# Reading a nanobody's interface with ribonuclease VapC

Our target is ribonuclease VapC from a Trueperaceae bacterium: MNAVVDTNVLIDYLQGRDEAARELERYRVVEVSAVSAAELWAGATTEKRENVVESLLATCVVVPVDDVVAREAGWLRRTRRVRLPDAIVWATARVRGYLLVTRDEGFPADAPEVRHPYRLEP

Our starting binder is a nanobody of 116 residues: QVQLVESGGGLVQPRGSLRLSCAASGFTFSTYSMSWYRQAPGKEREMVSTINAYNGNTNYSDSVKGRFTISRDNAKNTVYLHMNSLKPEDTAVYYCNAGLLHVQPWGQGTQVTVSS

Predicted structure:
Amino acid sequence: MNAVVDTNVLIDYLQGRDEAARELERYRVVEVSAVSAAELWAGATTEKRENVVESLLATCVVVPVDDVVAREAGWLRRTRRVRLPDAIVWATARVRGYLLVTRDEGFPADAPEVRHPYRLEP
Amino acid sequence: QVQLVESGGGLVQPRGSLRLSCAASGFTFSTYSMSWYRQAPGKEREMVSTINAYNGNTNYSDSVKGRFTISRDNAKNTVYLHMNSLKPEDTAVYYCNAGLLHVQPWGQGTQVTVSS
């Protein structure tokens, strides 16, 4: 199976969290919204970190924000009151027909495609 | 093709020291986290230590903390495990591993035997 994986789980993986590594191994293909990819690049403030992010994304499918995704994101933002970056990531998963894998609890409770795979210790 | 070749094992007396090496090829070594695992006869393979490529952090299992040190040399595509204060319970085949998704190549390992 495939999934769209949100930025926070990808960051957990980069930082060596076992929970994230186990979650990513569940999926044949990890898909990543272009918004999430941009967030990873923004956080890669050294050449060493840039190279690590590049290697991770090379193993993923980065999904662009095309007209189909943009229309769905606009509808989700309007009707479900999520912030635009979250709306785009969520729309990407809906358009692709995949789960959205995220630690973010801010998605509506009645979104069955949203998976919360683990919680980090406080 | 990804290859990992462990070396440096041997027979050592209790409280002795060894340095294990793992030479890596077939992938961009410097961008992947590296780990050491070990497997004693009749037991499951267990994690010993990791070194994270992204943040440089090292982690150790409780059984080896304070006695073992992991390090890497990206210029030589090599990860090391320096083992001090060895105990008979450290006897195992030691394997290195790269944190590649869906690719888990295991080499032959290197035998460490601590006499009792």

Residues are numbered sequentially along each chain, not by an antibody scheme. Every structure and outcome here is computed from modelled interfaces, not measured.

The site is mostly helical. From the binder's CDR1, Thr31 and Tyr32 meet the target helix bearing Asn51, Val52 and Ser55. From CDR2, Asn52 and Tyr54 reach the target's Leu14, Arg49 and Val52. From CDR3, Gly99, Leu101 and His102 engage the target's Tyr13, Leu24, Glu25 and Tyr27.

## 1. Leu101Asn

When we introduce Leu101Asn, predicted binding is greatly weakened. The binder's leucine rests against the target's Tyr13 and Leu24, whereas the mutant finds no reliable pose. A polar amide is presumably a poor partner for that greasy patch, so we keep leucine.

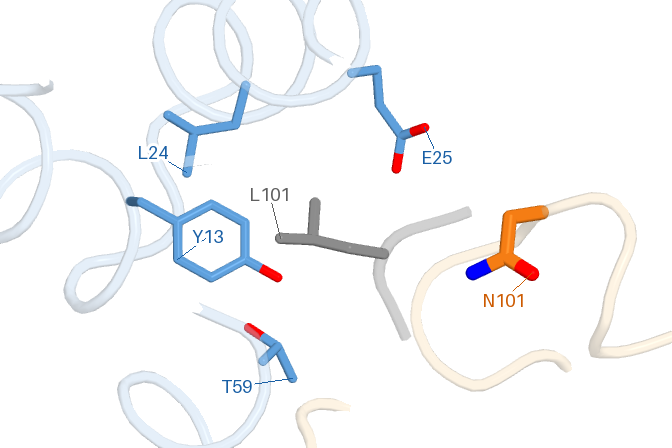
Leu101Asn laid onto the earlier pose near target Tyr13, Leu24, Glu25 and Thr59, with the old side chain gray, the new one orange and target residues blue. These views use one predicted model apiece and draw its polar contacts as dashes; the text goes by what most predictions agree on, which may be fewer bonds.

## 2. Gly99Asp

Our note on Gly99Asp reads: probably neutral for binding. The glycine's backbone hydrogen bond to target Tyr13 gives way to a glancing contact, and binder His102 loses its backbone bond to target Glu25. Those bonds appear dispensable, but with nothing gained, glycine stays.

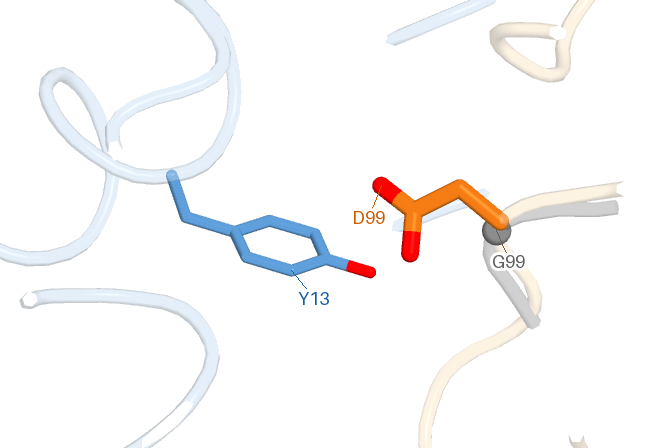
Gly99Asp beside target Tyr13.

## 3. Tyr54Val and Leu101Val

With Tyr54Val and Leu101Val together, the predicted interaction suffers badly. Binder Tyr54 lies against the target's Leu14, Arg49 and Val52, and its backbone hydrogen-bonds to Arg49. Valine shortens both this side chain and the one facing target Tyr13 and Leu24, and no convincing pose remains. Lost packing is plausible, though we cannot apportion the blame.

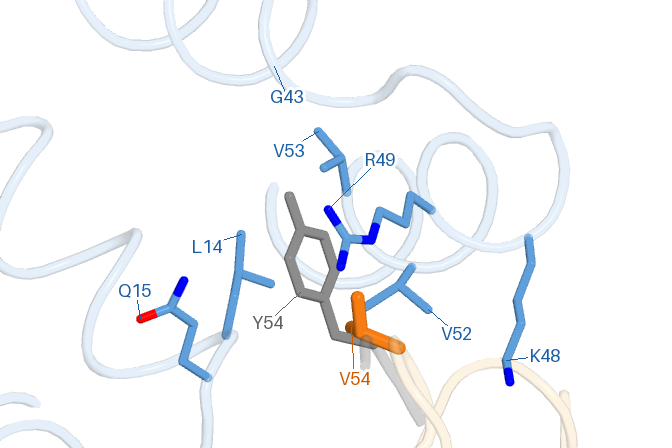
Tyr54Val laid onto the earlier pose, with target Leu14, Arg49, Val52 and their neighbours.

## 4. Thr31Asn and Ala53Gly

The pair Thr31Asn and Ala53Gly is predicted to weaken binding sharply. Binder Thr31 nestles against target Asn51 and Val52 and hydrogen-bonds to Ser55, while binder Ala53 only grazes target Lys48 and Val52. The mutant's placement is uncertain. Losing threonine's fit could be responsible, as could a loop loosened by glycine.

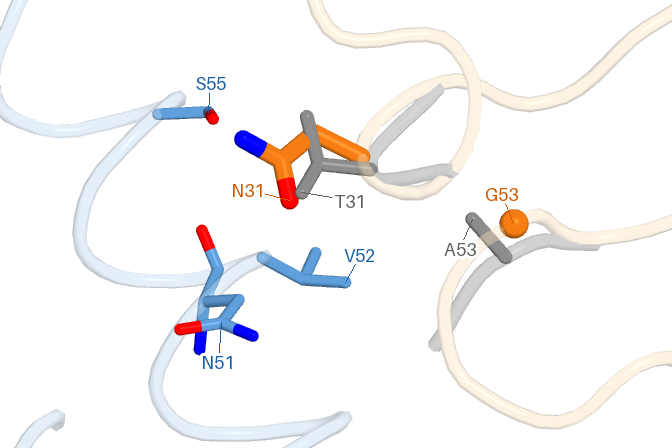
Thr31Asn and Ala53Gly laid onto the earlier pose, with target Asn51, Val52 and Ser55.

## 5. Gly56Leu and Leu101Ile

Should we adopt Gly56Leu and Leu101Ile, we expect a far weaker hold on the target. Binder Gly56 has no lasting contact, so leucine adds bulk at an unused position. Isoleucine stays hydrophobic but moves the branch of the side chain facing target Tyr13 and Leu24. No dependable pose emerges, and either change could be the cause.

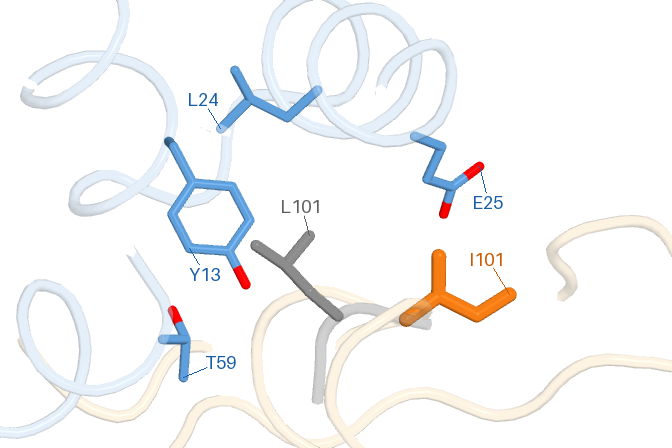
Leu101Ile with target Tyr13, Leu24, Glu25 and Thr59.

## 6. Asn55His

The Asn55His mutant is predicted to be a much weaker binder than the best design so far, still our starting sequence. The asparagine merely brushes target Gln15 and Arg49, yet histidine leaves no trustworthy pose. Such light contacts explain little, though the ring may be too bulky here.

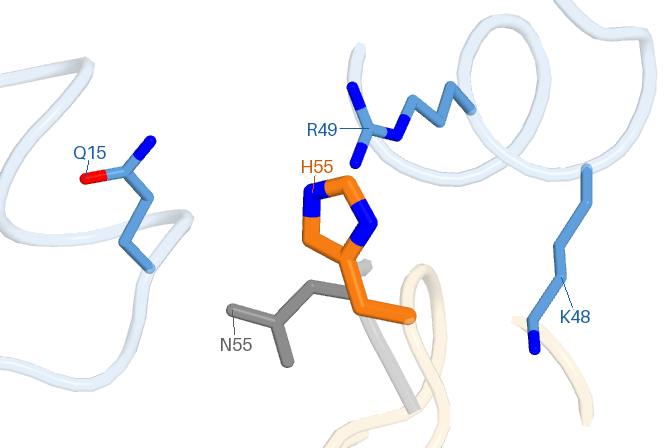
Asn55His laid onto the earlier pose, with target Gln15, Lys48 and Arg49.

## 7. Gly56Asp

When Gly56Asp goes in, predicted binding improves. Where glycine offered no steady contact, aspartate forms a salt bridge with the target's Lys48. Pairing opposite charges is the likely gain, and we carry Asp56 forward in the best design so far.

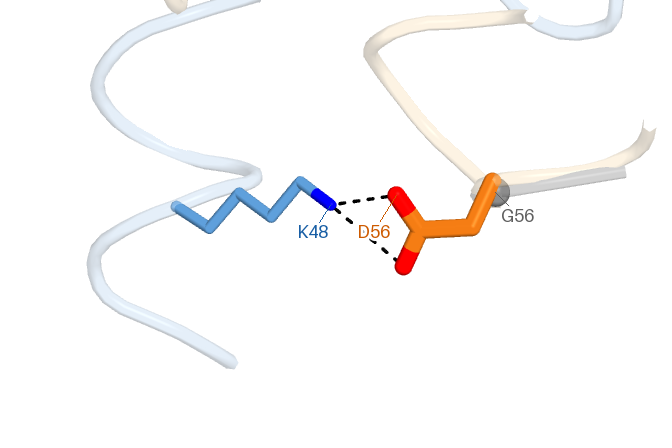
Gly56Asp with target Lys48.

## 8. Tyr32Arg and Ala53Gly

We mark Tyr32Arg with Ala53Gly as a far worse binder by prediction. A flexible, charged side chain replaces the binder's ring against target Ser55, and position 53 loses its methyl group near target Lys48 and Val52. No clear pose results. Both mutants containing Ala53Gly fare poorly, but neither isolates it.

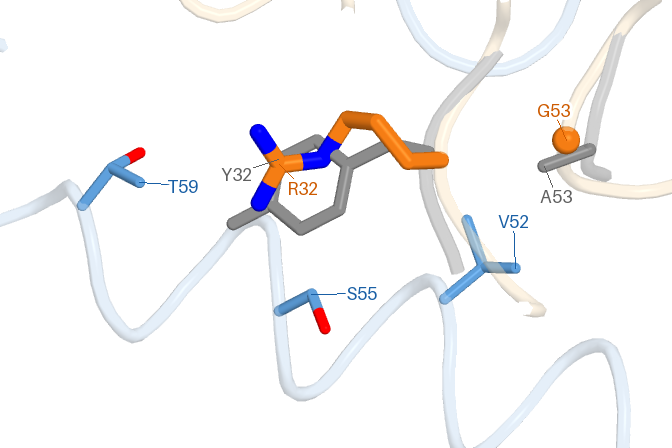
Tyr32Arg and Ala53Gly laid onto the earlier pose, with target Val52, Ser55 and Thr59.

## 9. Asn52Gln

With Asn52Gln, the modelled interaction suffers severely. Binder Asn52 hydrogen-bonds to the backbone of target Leu14. Glutamine offers the same amide one carbon further out, yet the mutant has no reliable placement. The extra reach and flexibility may fit poorly here.

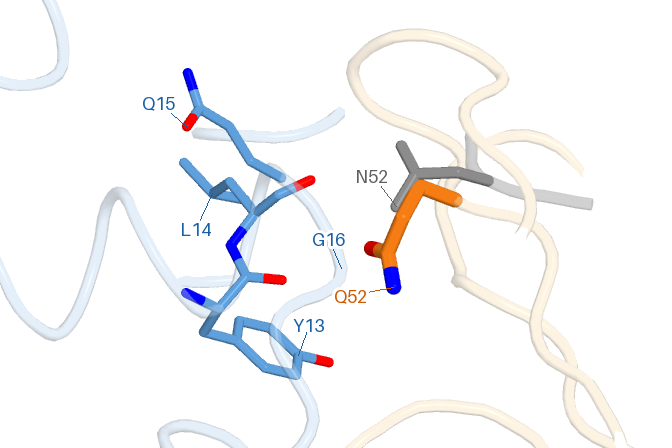
Asn52Gln with target Tyr13, Leu14, Gln15 and Gly16.

## 10. Asp56Ser

Asp56Ser is predicted to weaken binding greatly. Serine still reaches target Lys48, but a neutral hydrogen bond replaces the salt bridge. This suggests that the charge matters beyond simply touching the lysine, and aspartate stays.

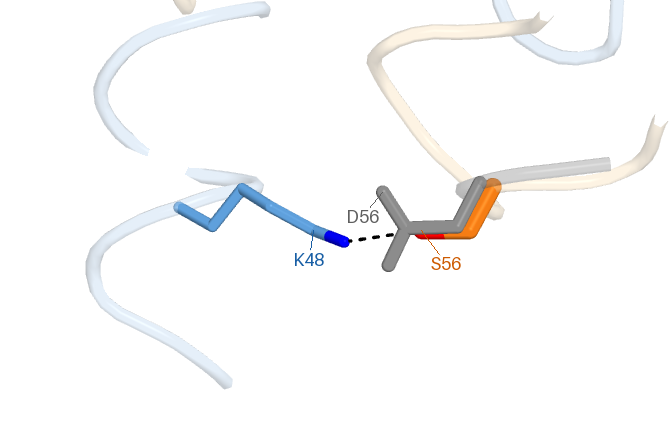
Asp56Ser with target Lys48.

## 11. Asn52His and Gln104Lys

Should we take Asn52His and Gln104Lys, the target is expected to be held about equally tightly. Histidine trades the bond to target Leu14 for packing against Gly16, and lysine gives up a faint contact with target Glu25.

Elsewhere, binder Leu100 gains packing on target Ser55 and Leu56, binder Leu101 gains a backbone bond to target Tyr13, and binder Tyr32 leaves target Ser55. Gains and losses may cancel, and we keep neither mutation.

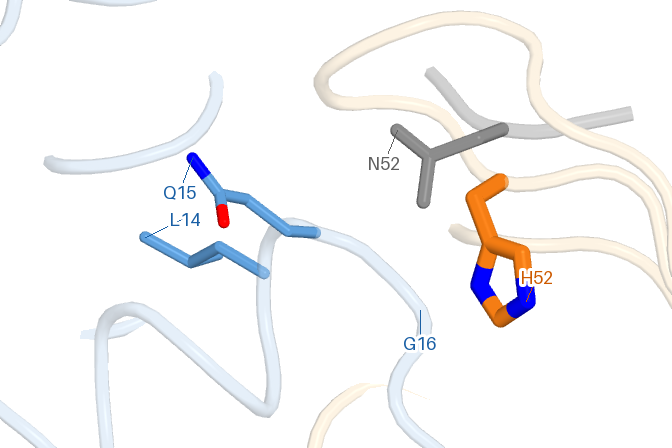
Asn52His with target Leu14, Gln15 and Gly16.

## 12. Asp56Trp

The Asp56Trp mutant is a far weaker predicted binder than the best design so far. The salt bridge to target Lys48 is gone, and no credible pose is found. Since tiny, uncharged glycine permits a pose, tryptophan's bulk probably adds to the cost of losing the charge.

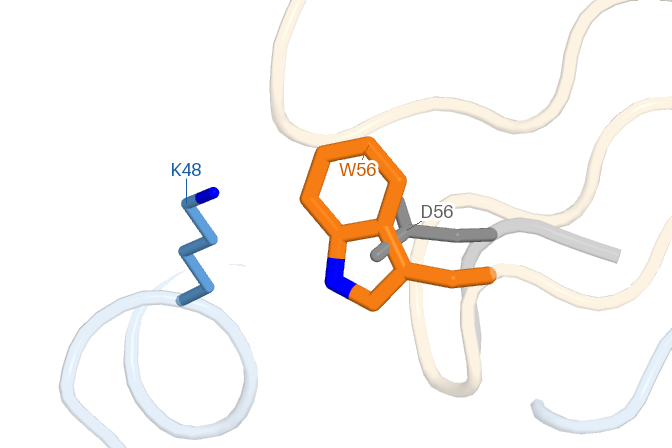
Asp56Trp with target Lys48.

## 13. Tyr32Leu and Gly99Ile

When Tyr32Leu and Gly99Ile are introduced, predicted binding weakens. Leucine fails to keep tyrosine's contact with target Ser55, and isoleucine only skims target Tyr13, without glycine's backbone bond. Aspartate lost that bond at no net cost, which casts suspicion on position 32 without settling the matter.

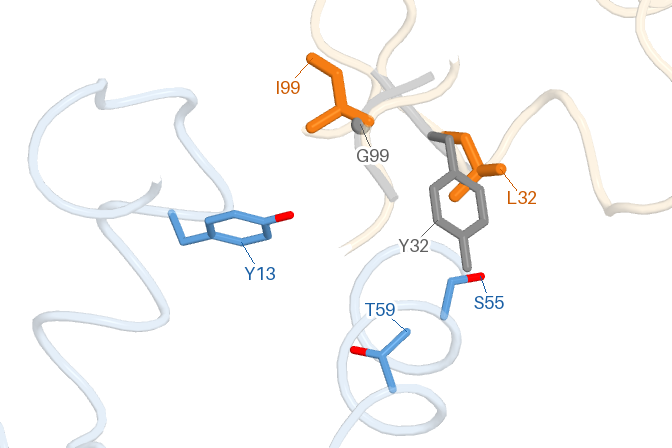
Tyr32Leu and Gly99Ile with target Tyr13, Ser55 and Thr59.

## 14. Tyr54Asn

Our verdict on Tyr54Asn: probably a much worse binder in the model. The tyrosine here spans the target's Leu14, Gln15, Arg49 and Val52, with its backbone bonded to Arg49. Asparagine yields no settled pose. It could still supply that backbone bond, so the missing ring is the likelier cause.

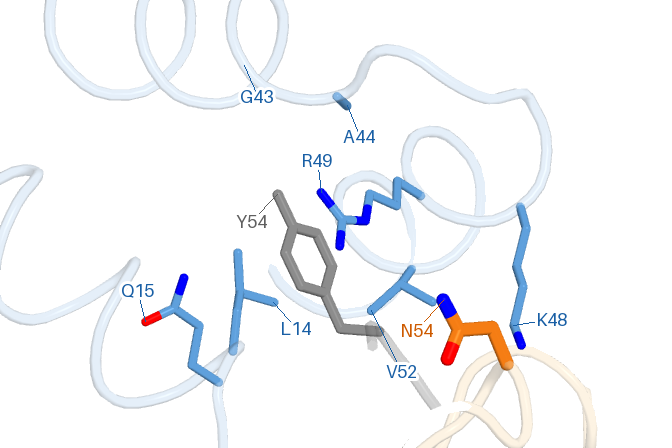
Tyr54Asn laid onto the earlier pose, with target Leu14, Gln15, Arg49, Val52 and their neighbours.

## 15. Tyr32His and Leu101Tyr

With Tyr32His and Leu101Tyr, the predicted interaction suffers heavily. Histidine keeps only a trace of the packing on target Ser55. At binder position 101, leucine's contact with target Leu24 expands to take in Tyr13 and Leu56, plus a hydrogen bond to Thr59. These richer contacts do not explain the decline, and we cannot separate the two mutations.

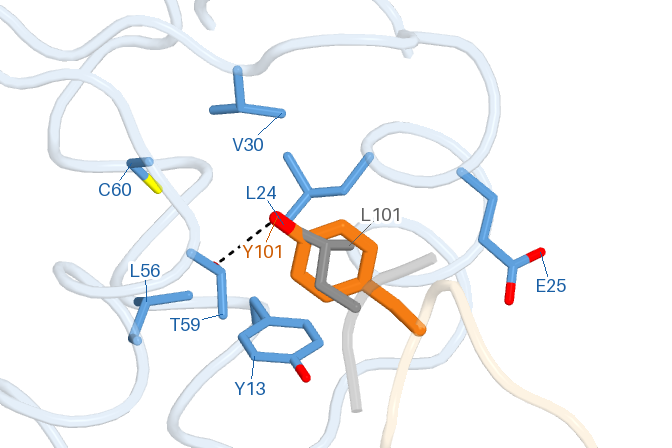
Leu101Tyr with target Tyr13, Leu24, Leu56, Thr59 and their neighbours.

## 16. Asn55Thr and Val103Ile

Together, Asn55Thr and Val103Ile are predicted to strengthen binding. Threonine packs against target Gln15, which asparagine only brushed, and isoleucine reaches target Thr59, where valine had no stable contact. Binder Thr31 gains packing on target Ser55, and binder Leu100 on target Ser55 and Leu56. Meanwhile, binder Tyr32 and Tyr54 let go of target Ser55 and Gln15, respectively.

A snugger overall fit may explain the gain, though neither mutation earns sole credit. Both join the best design so far.

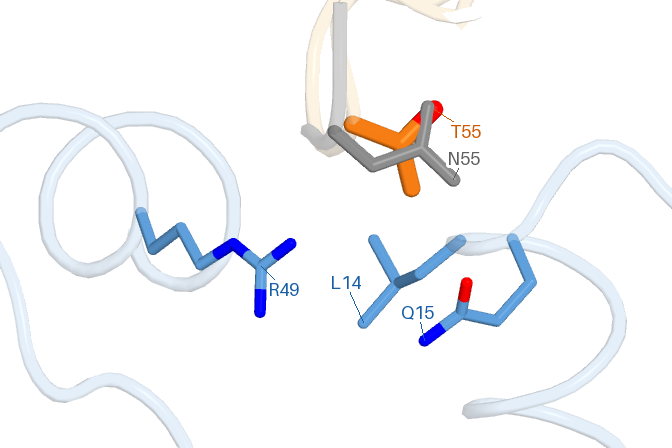
Asn55Thr with target Leu14, Gln15 and Arg49.

## 17. Asn52Leu and Leu100Phe

Should Asn52Leu and Leu100Phe be adopted, the predicted hold becomes far weaker. Leucine's side chain cannot make asparagine's hydrogen bond to target Leu14, and phenylalanine may crowd the target's Ser55, Leu56 and Thr59, where binder Leu100 sits. Without a dependable pose, both remain possibilities.

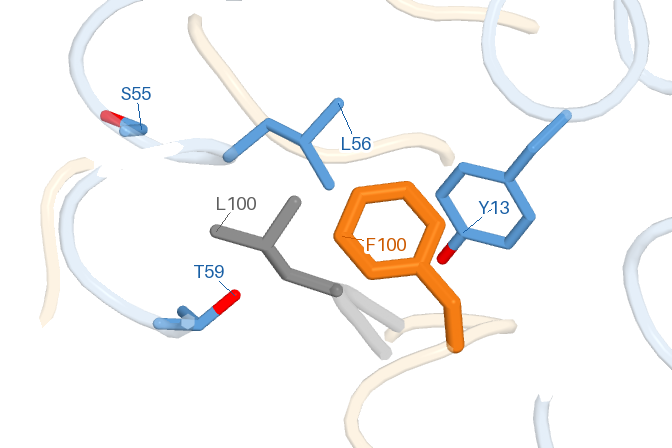
Leu100Phe laid onto the earlier pose, with target Tyr13, Ser55, Leu56 and Thr59.

## 18. Gly99Lys

The Gly99Lys mutant is predicted to bind more strongly than the best design so far. By now the glycine only grazes target Tyr13, and lysine does the same, so the contacts offer no explanation. We keep the lysine.

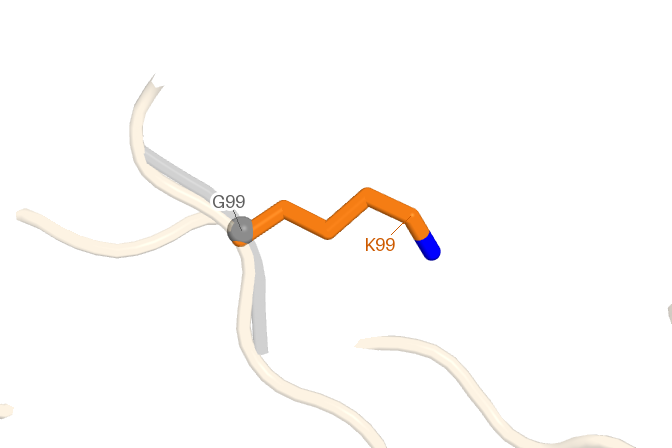
Close-up of Gly99Lys, with no target residue near enough to be drawn.

## What this target wants

The best design overall carries Asn55Thr, Gly56Asp, Gly99Lys and Val103Ile: QVQLVESGGGLVQPRGSLRLSCAASGFTFSTYSMSWYRQAPGKEREMVSTINAYTDNTNYSDSVKGRFTISRDNAKNTVYLHMNSLKPEDTAVYYCNAKLLHIQPWGQGTQVTVSS

Its interface is modelled with confidence, and it is predicted to bind far better than the start.

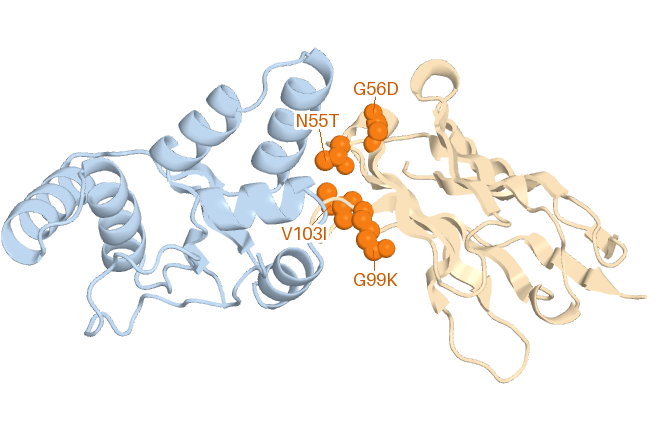
The final complex, with the target pale blue, the binder pale orange and the changed side chains as orange spheres.

In CDR2, the predictions favor a large aromatic at binder position 54 against target Leu14, Arg49 and Val52, and a negative charge at 56 facing target Lys48. They favor asparagine at 52, bonded to the backbone of target Leu14, although histidine is tolerated in one pairing. Compact threonine suits binder position 55, beside target Gln15.

In CDR3, they favor hydrophobic leucines: binder Leu101 against target Tyr13, Leu24, Val30 and Leu56, and binder Leu100 against target Ser55, Leu56 and Thr59. Lysine at 99 helps for reasons unseen, while isoleucine at 103 is supported only alongside the binder's Thr55. Binder Thr31 on the target's helix and His102 at target Glu25 and Tyr27 also contribute contacts, though neither is tested alone.

The predictions argue against a small polar residue at binder position 54 or 101, glutamine at 52, histidine at 55, and giving up the charge at 56. They also discourage judging a mutation by added contacts alone.